User: Here is an antibody Fv designed against the GW domain of the bifunctional autolysin of Staphylococcus epidermidis. How does it sit on its target?

Target: KQTQSIGKYSVKPTNNGLYSIAWGTKNQQLLAPNTLANQAFNASKAVYVGKDLYLYGTVNNRTGWIAAKDLIQNST

Starting design: VH: EVQLVESGGGLVQPGGSLRLSCAASGFTYSLTESNWVRQAPGKGLEWVGQIINLAPSTTTHYAESVKGRFTISRDDSKNSLYLQMNSLKTEDTAVYYCARSHIINREDFYWGQGTTVTVSS VL: DIVMTQTPLSLSVTPGQPASISCKSSQSLLTLLGINYFNWVLQKPGQSPQRLIYEASNRDSGVPDRFSGSGSGTDFTLKISRVEAEDVGVYYCMQDVDGLTFGQGTKLEIK

This is the structural model for those sequences.
Amino acid sequence: KQTQSIGKYSVKPTNNGLYSIAWGTKNQQLLAPNTLANQAFNASKAVYVGKDLYLYGTVNNRTGWIAAKDLIQNST
Amino acid sequence: EVQLVESGGGLVQPGGSLRLSCAASGFTYSLTESNWVRQAPGKGLEWVGQIINLAPSTTTHYAESVKGRFTISRDDSKNSLYLQMNSLKTEDTAVYYCARSHIINREDFYWGQGTTVTVSS
Amino acid sequence: DIVMTQTPLSLSVTPGQPASISCKSSQSLLTLLGINYFNWVLQKPGQSPQRLIYEASNRDSGVPDRFSGSGSGTDFTLKISRVEAEDVGVYYCMQDVDGLTFGQGTKLEIK
Repeated sequence: KQTQSIGKYSVKPTNNGLYSIAWGTKNQQLLAPNTLANQAFNASKAVYVGKDLYLYGTVNNRTGWIAAKDLIQNST
Repeated sequence: EVQLVESGGGLVQPGGSLRLSCAASGFTYSLTESNWVRQAPGKGLEWVGQIINLAPSTTTHYAESVKGRFTISRDDSKNSLYLQMNSLKTEDTAVYYCARSHIINREDFYWGQGTTVTVSS
Repeated sequence: DIVMTQTPLSLSVTPGQPASISCKSSQSLLTLLGINYFNWVLQKPGQSPQRLIYEASNRDSGVPDRFSGSGSGTDFTLKISRVEAEDVGVYYCMQDVDGLTFGQGTKLEIK
């Protein structure tokens, strides 16, 4: 069984938080935005909800969904 | 530096086939949106189709004018995008550009320099 | 299908003067997360297209700050505060929410 990595990202300071589902409301928030700023997010899958992209992965020892707009991948 | 280079254009008769390539360098992202865009002589830009890679899944979408005749594919080992064009018509005559982007880093959007396809008797 | 309508289709400007181009889309390009999937593209004479503005208002790298984009949803505007000779070409608005769809283009010339 293979878990596919789709990249390592940095969470933007102005983010919406980490959620248990891709289109999560306040009650599904696992980590608040201020705990995520500039933290490393290791992504394993992505999904569109409507036209908005969400990534699933791990940050600060929690696993969940974050909006793609809240992420950046630094080029090397 | 990211560079996209199209190739494979040429002169072909109506009903013929061509395969265009877009070779990328410096562009190695796993989450990508790749598009083919064409421009007929003296005309504006017209979208042809796209391939979206959300690893592991991929999806393709095409303009109605090319559906069933054109196929977009990729070869990750060669970092290349392809456009297979079958049953070509005179109205397919155009310069063909590839345009590729990183889905997450939306500022990473690149155009190639184009390759010319002429469909003529 | 999303239709992109540009006005004007042709613009002749004295160097140093401002220019403004408008684009309307037939459907909203704004997502629930607040992203406008709207872009401005310039094709200079004899060249490939190049993107100037993405997400309605973000300038791409290397684009002079005299170019600015604004608008949201269905109505978008590109402004050039002081037109220079190097700005000549055809400007296209482009949506990228569902495939790519271009306006018919606005030809900018110096008079």

Expert: The VH loops cover a hydrophobic patch that includes the target's Ile6, Tyr9, Leu53 and Leu55, and form hydrogen bonds with its Gln73. VL meets the target around Lys51, Asp52 and Lys69.

Structures and outcomes here are computed rather than measured, with each effect coming from a comparison of predicted interfaces. Numbering is sequential along each chain. Binder residues are marked VH or VL, and unmarked residues are the target's.

User: What does VH S30I do?

Expert: VH Ser30, in CDR-H1, hydrogen-bonds to the backbone of Ile6. With isoleucine, predicted binding is essentially unchanged. The new side chain rests against Ile6, so hydrophobic contact may offset the lost bond.

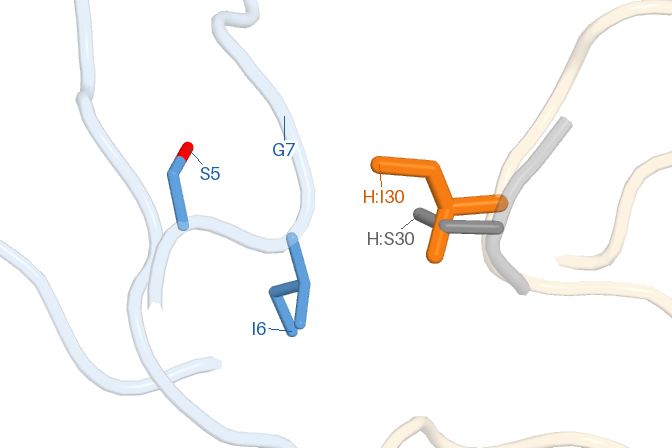
VH S30I near Ile6, with the old side chain gray, the new one orange and target residues blue. Throughout, dashed lines are the polar contacts of just the one model drawn; the text counts only contacts that most of the models share.

User: What about VH L54I and A55H with VL T31K and V97W?

Expert: In CDR-H2, VH Leu54 lies against Tyr48 and Leu53, and VH Ala55 grazes Ile6. VL Thr31 hydrogen-bonds to Asp52, and VL Val97 touches Lys51. Predicted binding is greatly reduced. The variant cannot be placed reliably, so contacts cannot explain the loss.

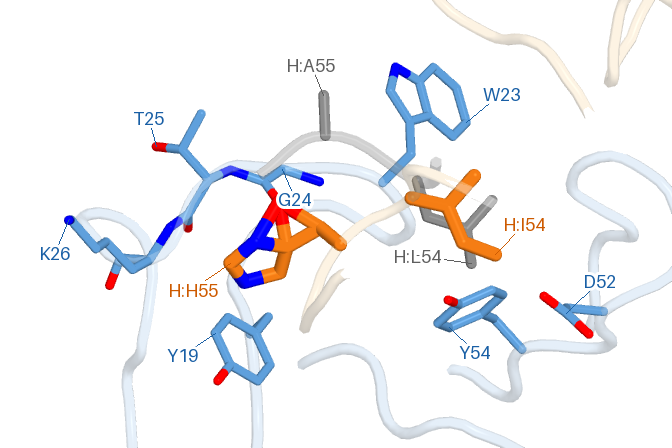
VH A55H and L54I near Trp23, Asp52 and Tyr54, with the old binder laid onto the new pose.

User: And VH L31I alone?

Expert: VH Leu31 spans Ile6 and Leu55, both on target strands. The change is expected to hurt. Isoleucine touches only Ile6, probably because branching closer to the backbone alters its reach.

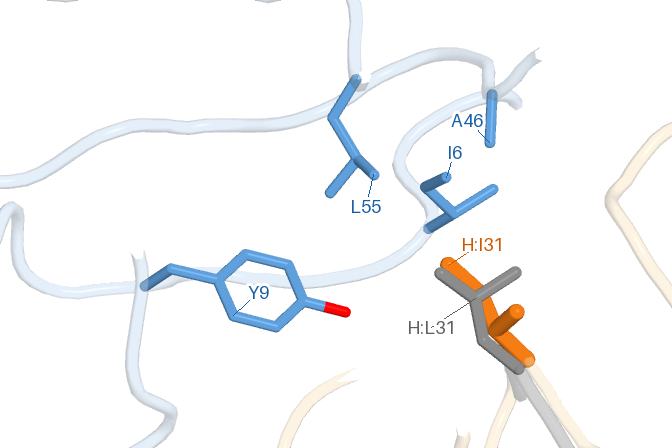
VH L31I beside Ile6 and Leu55.

User: Suppose VH L31I comes with VH P56L, I103A and I104V.

Expert: VH Leu31 bridges Ile6 and Leu55, and VH Pro56 skims Gln4. In CDR-H3, VH Ile103 meets Leu53, while VH Ile104 sits among Tyr9, Leu55 and Leu71. Predicted binding is reduced. VH Leu56 reaches Thr3 and Gln4, and VH Val104 adds Ala68, but VH Ile31 misses Leu55 and VH Ala103 hardly reaches Leu53. Thinner coverage of the patch may outweigh the gains.

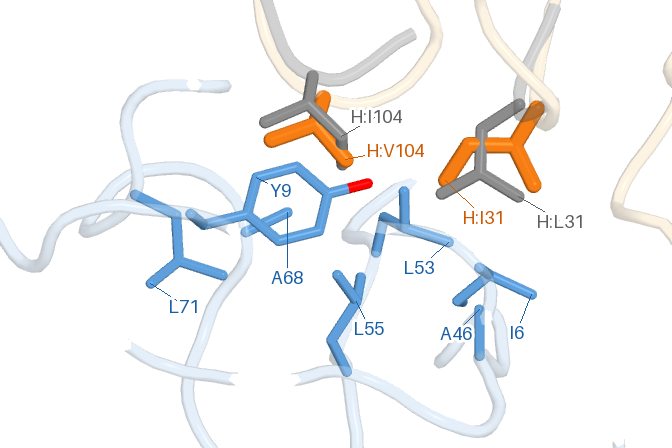
VH I104V and L31I among Ile6, Tyr9, Leu55 and Leu71.

User: How do VL L32G and F38L fare?

Expert: VL Leu32 touches Trp23, while VL Phe38 has no lasting target contact. The pair leaves predicted binding about the same. VL Gly32 trades Trp23 for a backbone hydrogen bond to Asp52, perhaps an even exchange.

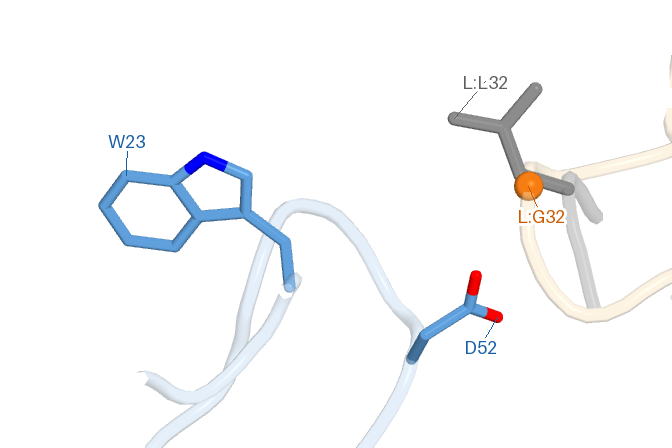
VL L32G near Trp23 and Asp52.

User: What happens with VH H102Y and N105V?

Expert: VH His102 hydrogen-bonds to Gln73, and VH Asn105 to that residue's backbone. Replacing both is expected to hurt. The two bonds vanish, with valine still touching Gln73 and tyrosine scarcely doing so. This target loop probably needs a polar partner.

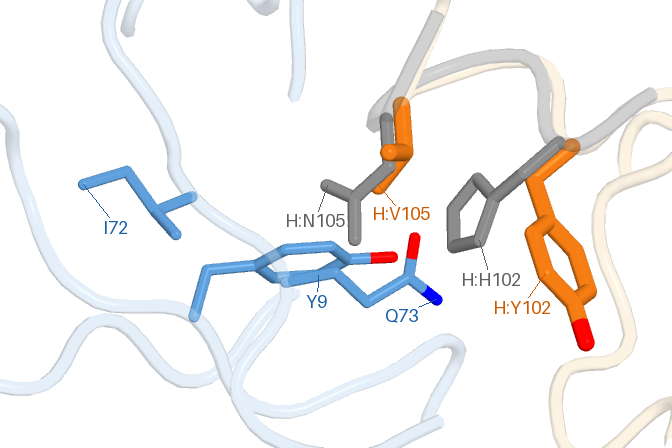
VH N105V and H102Y near Ile72 and Gln73.

User: And VH I103Y with VL L33V?

Expert: VH Ile103 contacts Leu53. VL Leu33, in CDR-L1, nestles among Trp23, Asp52, Tyr54, Ala67 and Lys69. This variant has reduced predicted binding. Its placement is too uncertain for contacts to supply a reason.

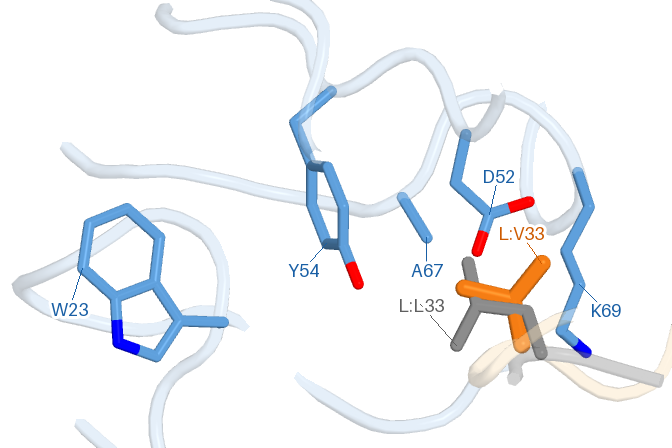
VL L33V with Asp52, Tyr54 and Lys69.

User: What about VH A55L and I104F?

Expert: VH Ala55 brushes Ile6, and VH Ile104 contacts Tyr9, Leu55 and Leu71. Together the changes are expected to hurt. Leucine settles against Ile6 and phenylalanine adds Leu53 and Ala68, but VH Asn105 loses Gln73. The added bulk may displace CDR-H3.

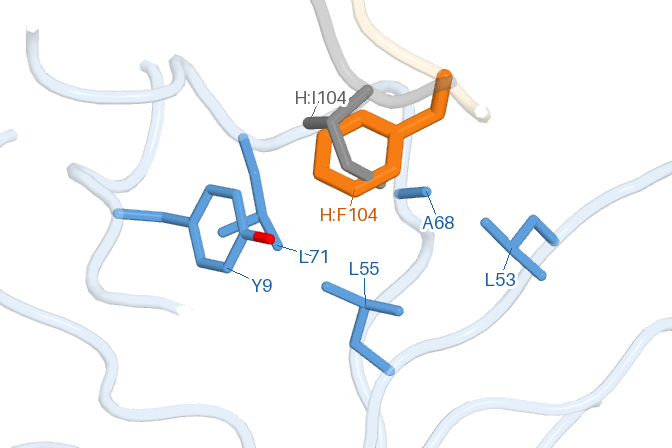
VH I104F among Tyr9, Leu53, Leu55, Ala68 and Leu71.

User: Consider VH L31I, I104V and N105Q with VL L32P.

Expert: VH Leu31 and VH Ile104 cover the hydrophobic patch, VH Asn105 holds Gln73, and VL Leu32 meets Trp23. Predicted binding is roughly unchanged. Glutamine preserves the bond to the Gln73 backbone, valine swaps Leu71 for Ala68, and proline leaves Trp23. Since VH L31I alone is unfavorable, the other changes apparently compensate.

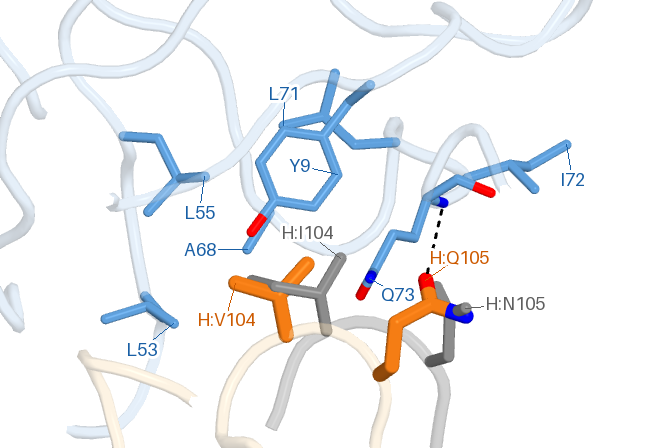
VH I104V and N105Q near Tyr9, Leu55 and Gln73.

User: What do VH A55G and VL L33W do?

Expert: VH Ala55 grazes Ile6, while VL Leu33 lies by Tyr54 and Lys69, its backbone bonded to Asp52. The pair reduces predicted binding. Tryptophan spreads onto Leu53 and Ala68 and hydrogen-bonds to Tyr54, but loses Trp23 and the Asp52 bond. It may be too large to seat the loop well.

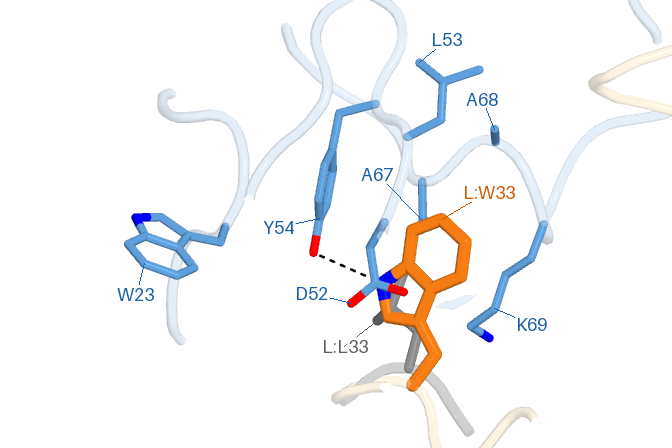
VL L33W among Trp23, Asp52, Tyr54 and Lys69.

User: How about VH S30I, L31I, P56L and I104V?

Expert: VH Ser30 bonds to the Ile6 backbone, VH Pro56 skims Gln4, and VH Leu31 and VH Ile104 share the hydrophobic patch. Predicted binding is improved, and this variant replaces the start as the best design so far. Both new isoleucines touch Ile6, VH Val104 adds Ala68, and VH Leu54 gains Ala46. The earlier variant sharing three of these changes had VH I103A instead of S30I, so fuller hydrophobic coverage may matter, though no single change can be credited.

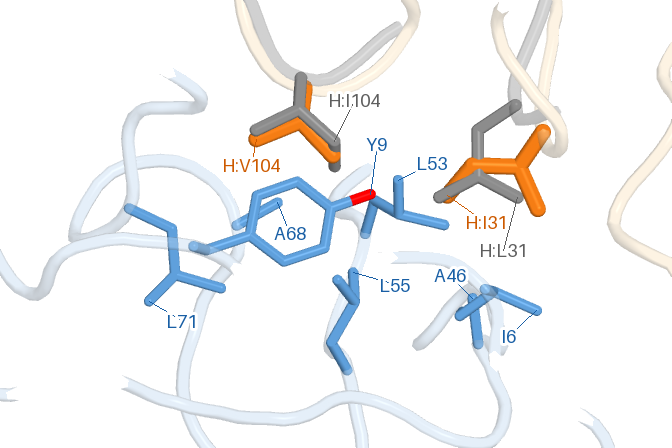
VH I104V and L31I near Ile6, Ala46, Leu55 and Ala68.

User: On that design, what about VH A55G, H102S and N105Q with VL V97Q?

Expert: VH Ala55 brushes Gln4 and Ile6, VH His102 and VH Asn105 bond to Gln73, and VL Val97 touches Lys51. Predicted binding hardly moves. The replacements retain both Gln73 bonds and the Lys51 contact, which likely explains the tolerance.

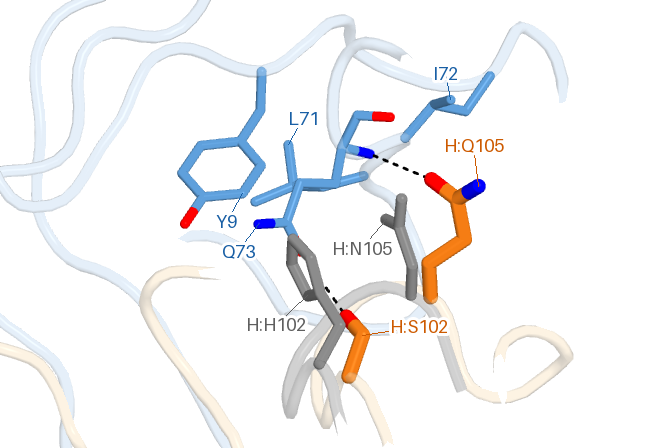
VH N105Q and H102S beside Ile72 and Gln73.

User: And VL L32I?

Expert: VL Leu32 leans on Trp23. Predicted binding is practically unchanged. Isoleucine meets the same ring, suggesting that exact shape matters little here.

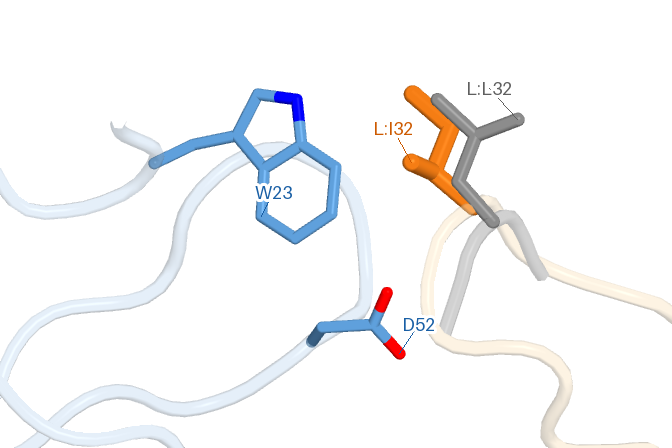
VL L32I near Trp23 and Asp52.

User: What is the effect of VL L33H and I35E?

Expert: VL Leu33 contacts Asp52, Tyr54, Ala67 and Lys69, and VL Ile35 also touches Lys69. These changes are expected to hurt. Histidine keeps those neighbors and bonds to Tyr54, but glutamate brings negative charge close to Asp52, which loses its hydrogen bond with VL Tyr37. Repulsion plausibly contributes.

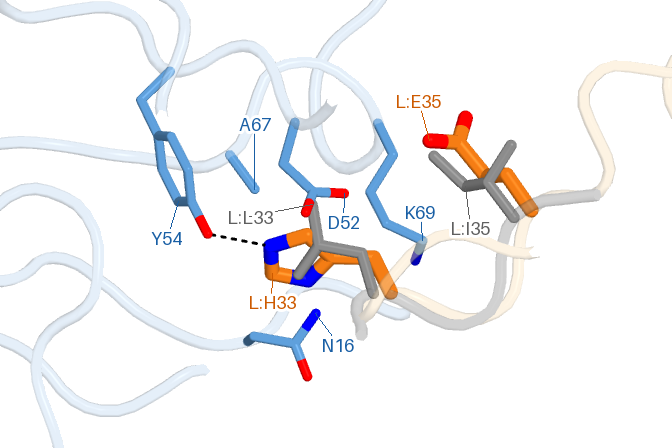
VL L33H and I35E near Asp52, Tyr54 and Lys69.

User: What about VH I30T and V104M?

Expert: VH Ile30 rests on Ile6, and VH Val104 fits among Tyr9, Leu55, Ala68 and Leu71. Predicted binding is sharply reduced. No dependable arrangement emerges, so lost hydrophobic contact or crowding by methionine can only be guesses.

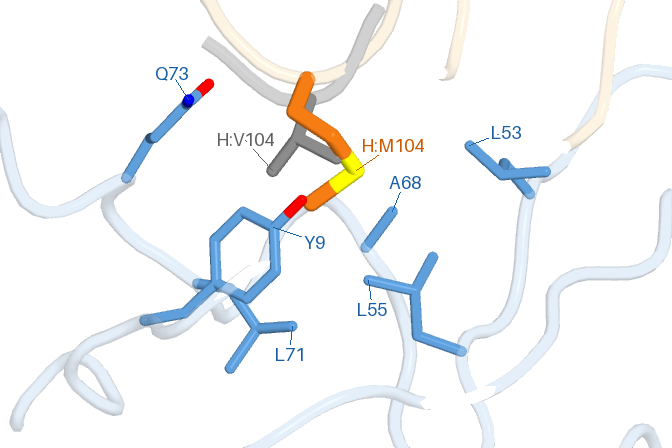
VH V104M with Tyr9, Leu55, Ala68 and Leu71.

User: How does VL T31S fare?

Expert: VL Thr31 touches and hydrogen-bonds to Asp52. Serine is expected to help slightly, and it joins the best design so far. The bond persists, and VL Ser31 and VL Tyr37 both gain contact with Lys51. Removing a methyl group may let the loop settle closer.

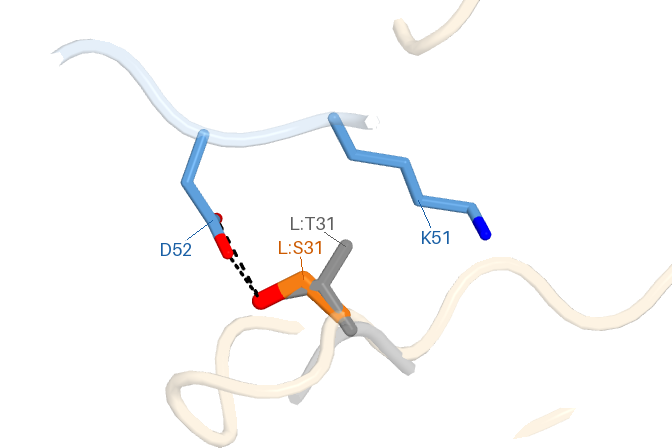
VL T31S beside Lys51 and Asp52.

User: And VL V97G?

Expert: VL Val97, in CDR-L3, lies against Lys51. Predicted binding stays about level. Glycine scarcely reaches the lysine, suggesting that this contact contributes little.

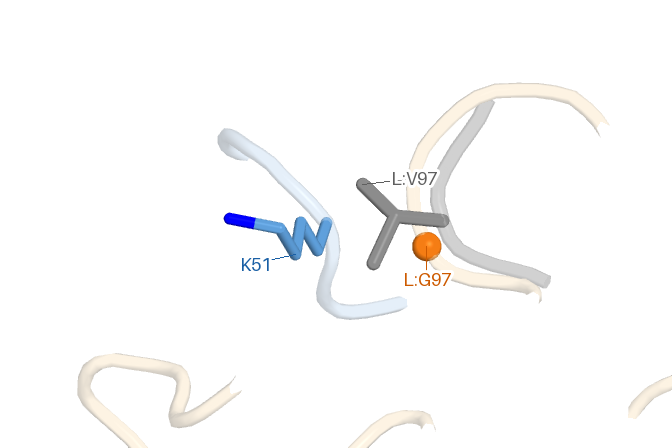
VL V97G beside Lys51.

User: What do VH I31L and H102S do?

Expert: VH Ile31 touches Ile6, and VH His102 contacts and hydrogen-bonds to Gln73. The pair improves predicted binding and is carried forward. The restored leucine regains Leu55. VH Ser102 has no stable contact, but the backbones of VH Thr28 and VH Ile30 now bond to Gln73. A benefit from leucine would fit the VH L31I result, although serine may contribute too.

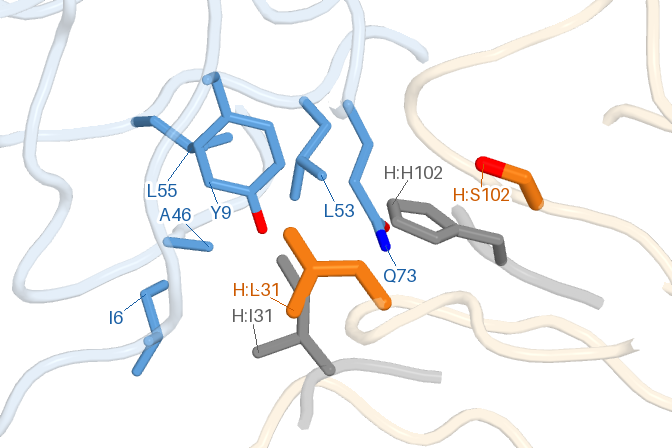
VH I31L and H102S near Ile6, Leu55 and Gln73.

User: Which design ranks highest overall?

Expert: It carries VH S30I, P56L, H102S and I104V with VL T31S. Its interface is confidently modelled, and predicted binding is greatly improved over the start.

Final design: VH: EVQLVESGGGLVQPGGSLRLSCAASGFTYILTESNWVRQAPGKGLEWVGQIINLALSTTTHYAESVKGRFTISRDDSKNSLYLQMNSLKTEDTAVYYCARSSIVNREDFYWGQGTTVTVSS VL: DIVMTQTPLSLSVTPGQPASISCKSSQSLLSLLGINYFNWVLQKPGQSPQRLIYEASNRDSGVPDRFSGSGSGTDFTLKISRVEAEDVGVYYCMQDVDGLTFGQGTKLEIK

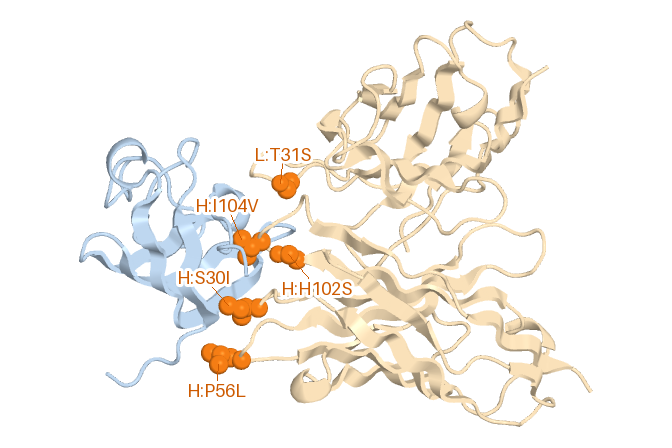
The whole final complex, with the target pale blue, the binder pale orange and side chains that differ from the start as orange spheres.

User: What does this target want from a binder?

Expert: The predictions favor moderately sized aliphatic side chains over the hydrophobic patch: VH Ile30 on Ile6, VH Leu31 reaching Leu55, VH Leu54 and VH Ile103 on Leu53, and VH Val104 by Tyr9 and Leu71. They also favor an amide at VH 105 bonded to the Gln73 backbone, a small hydroxyl residue at VL 31 facing Asp52, and VL Leu33 against Tyr54 and Lys69. VL 32 and VL 97 are permissive.

The predictions argue against bulk at VH 104, replacing VH Ile103 or VL Leu33, stripping Gln73 of hydrogen bonds, and putting negative charge near Asp52. These cautions come from combined changes, so each is tentative.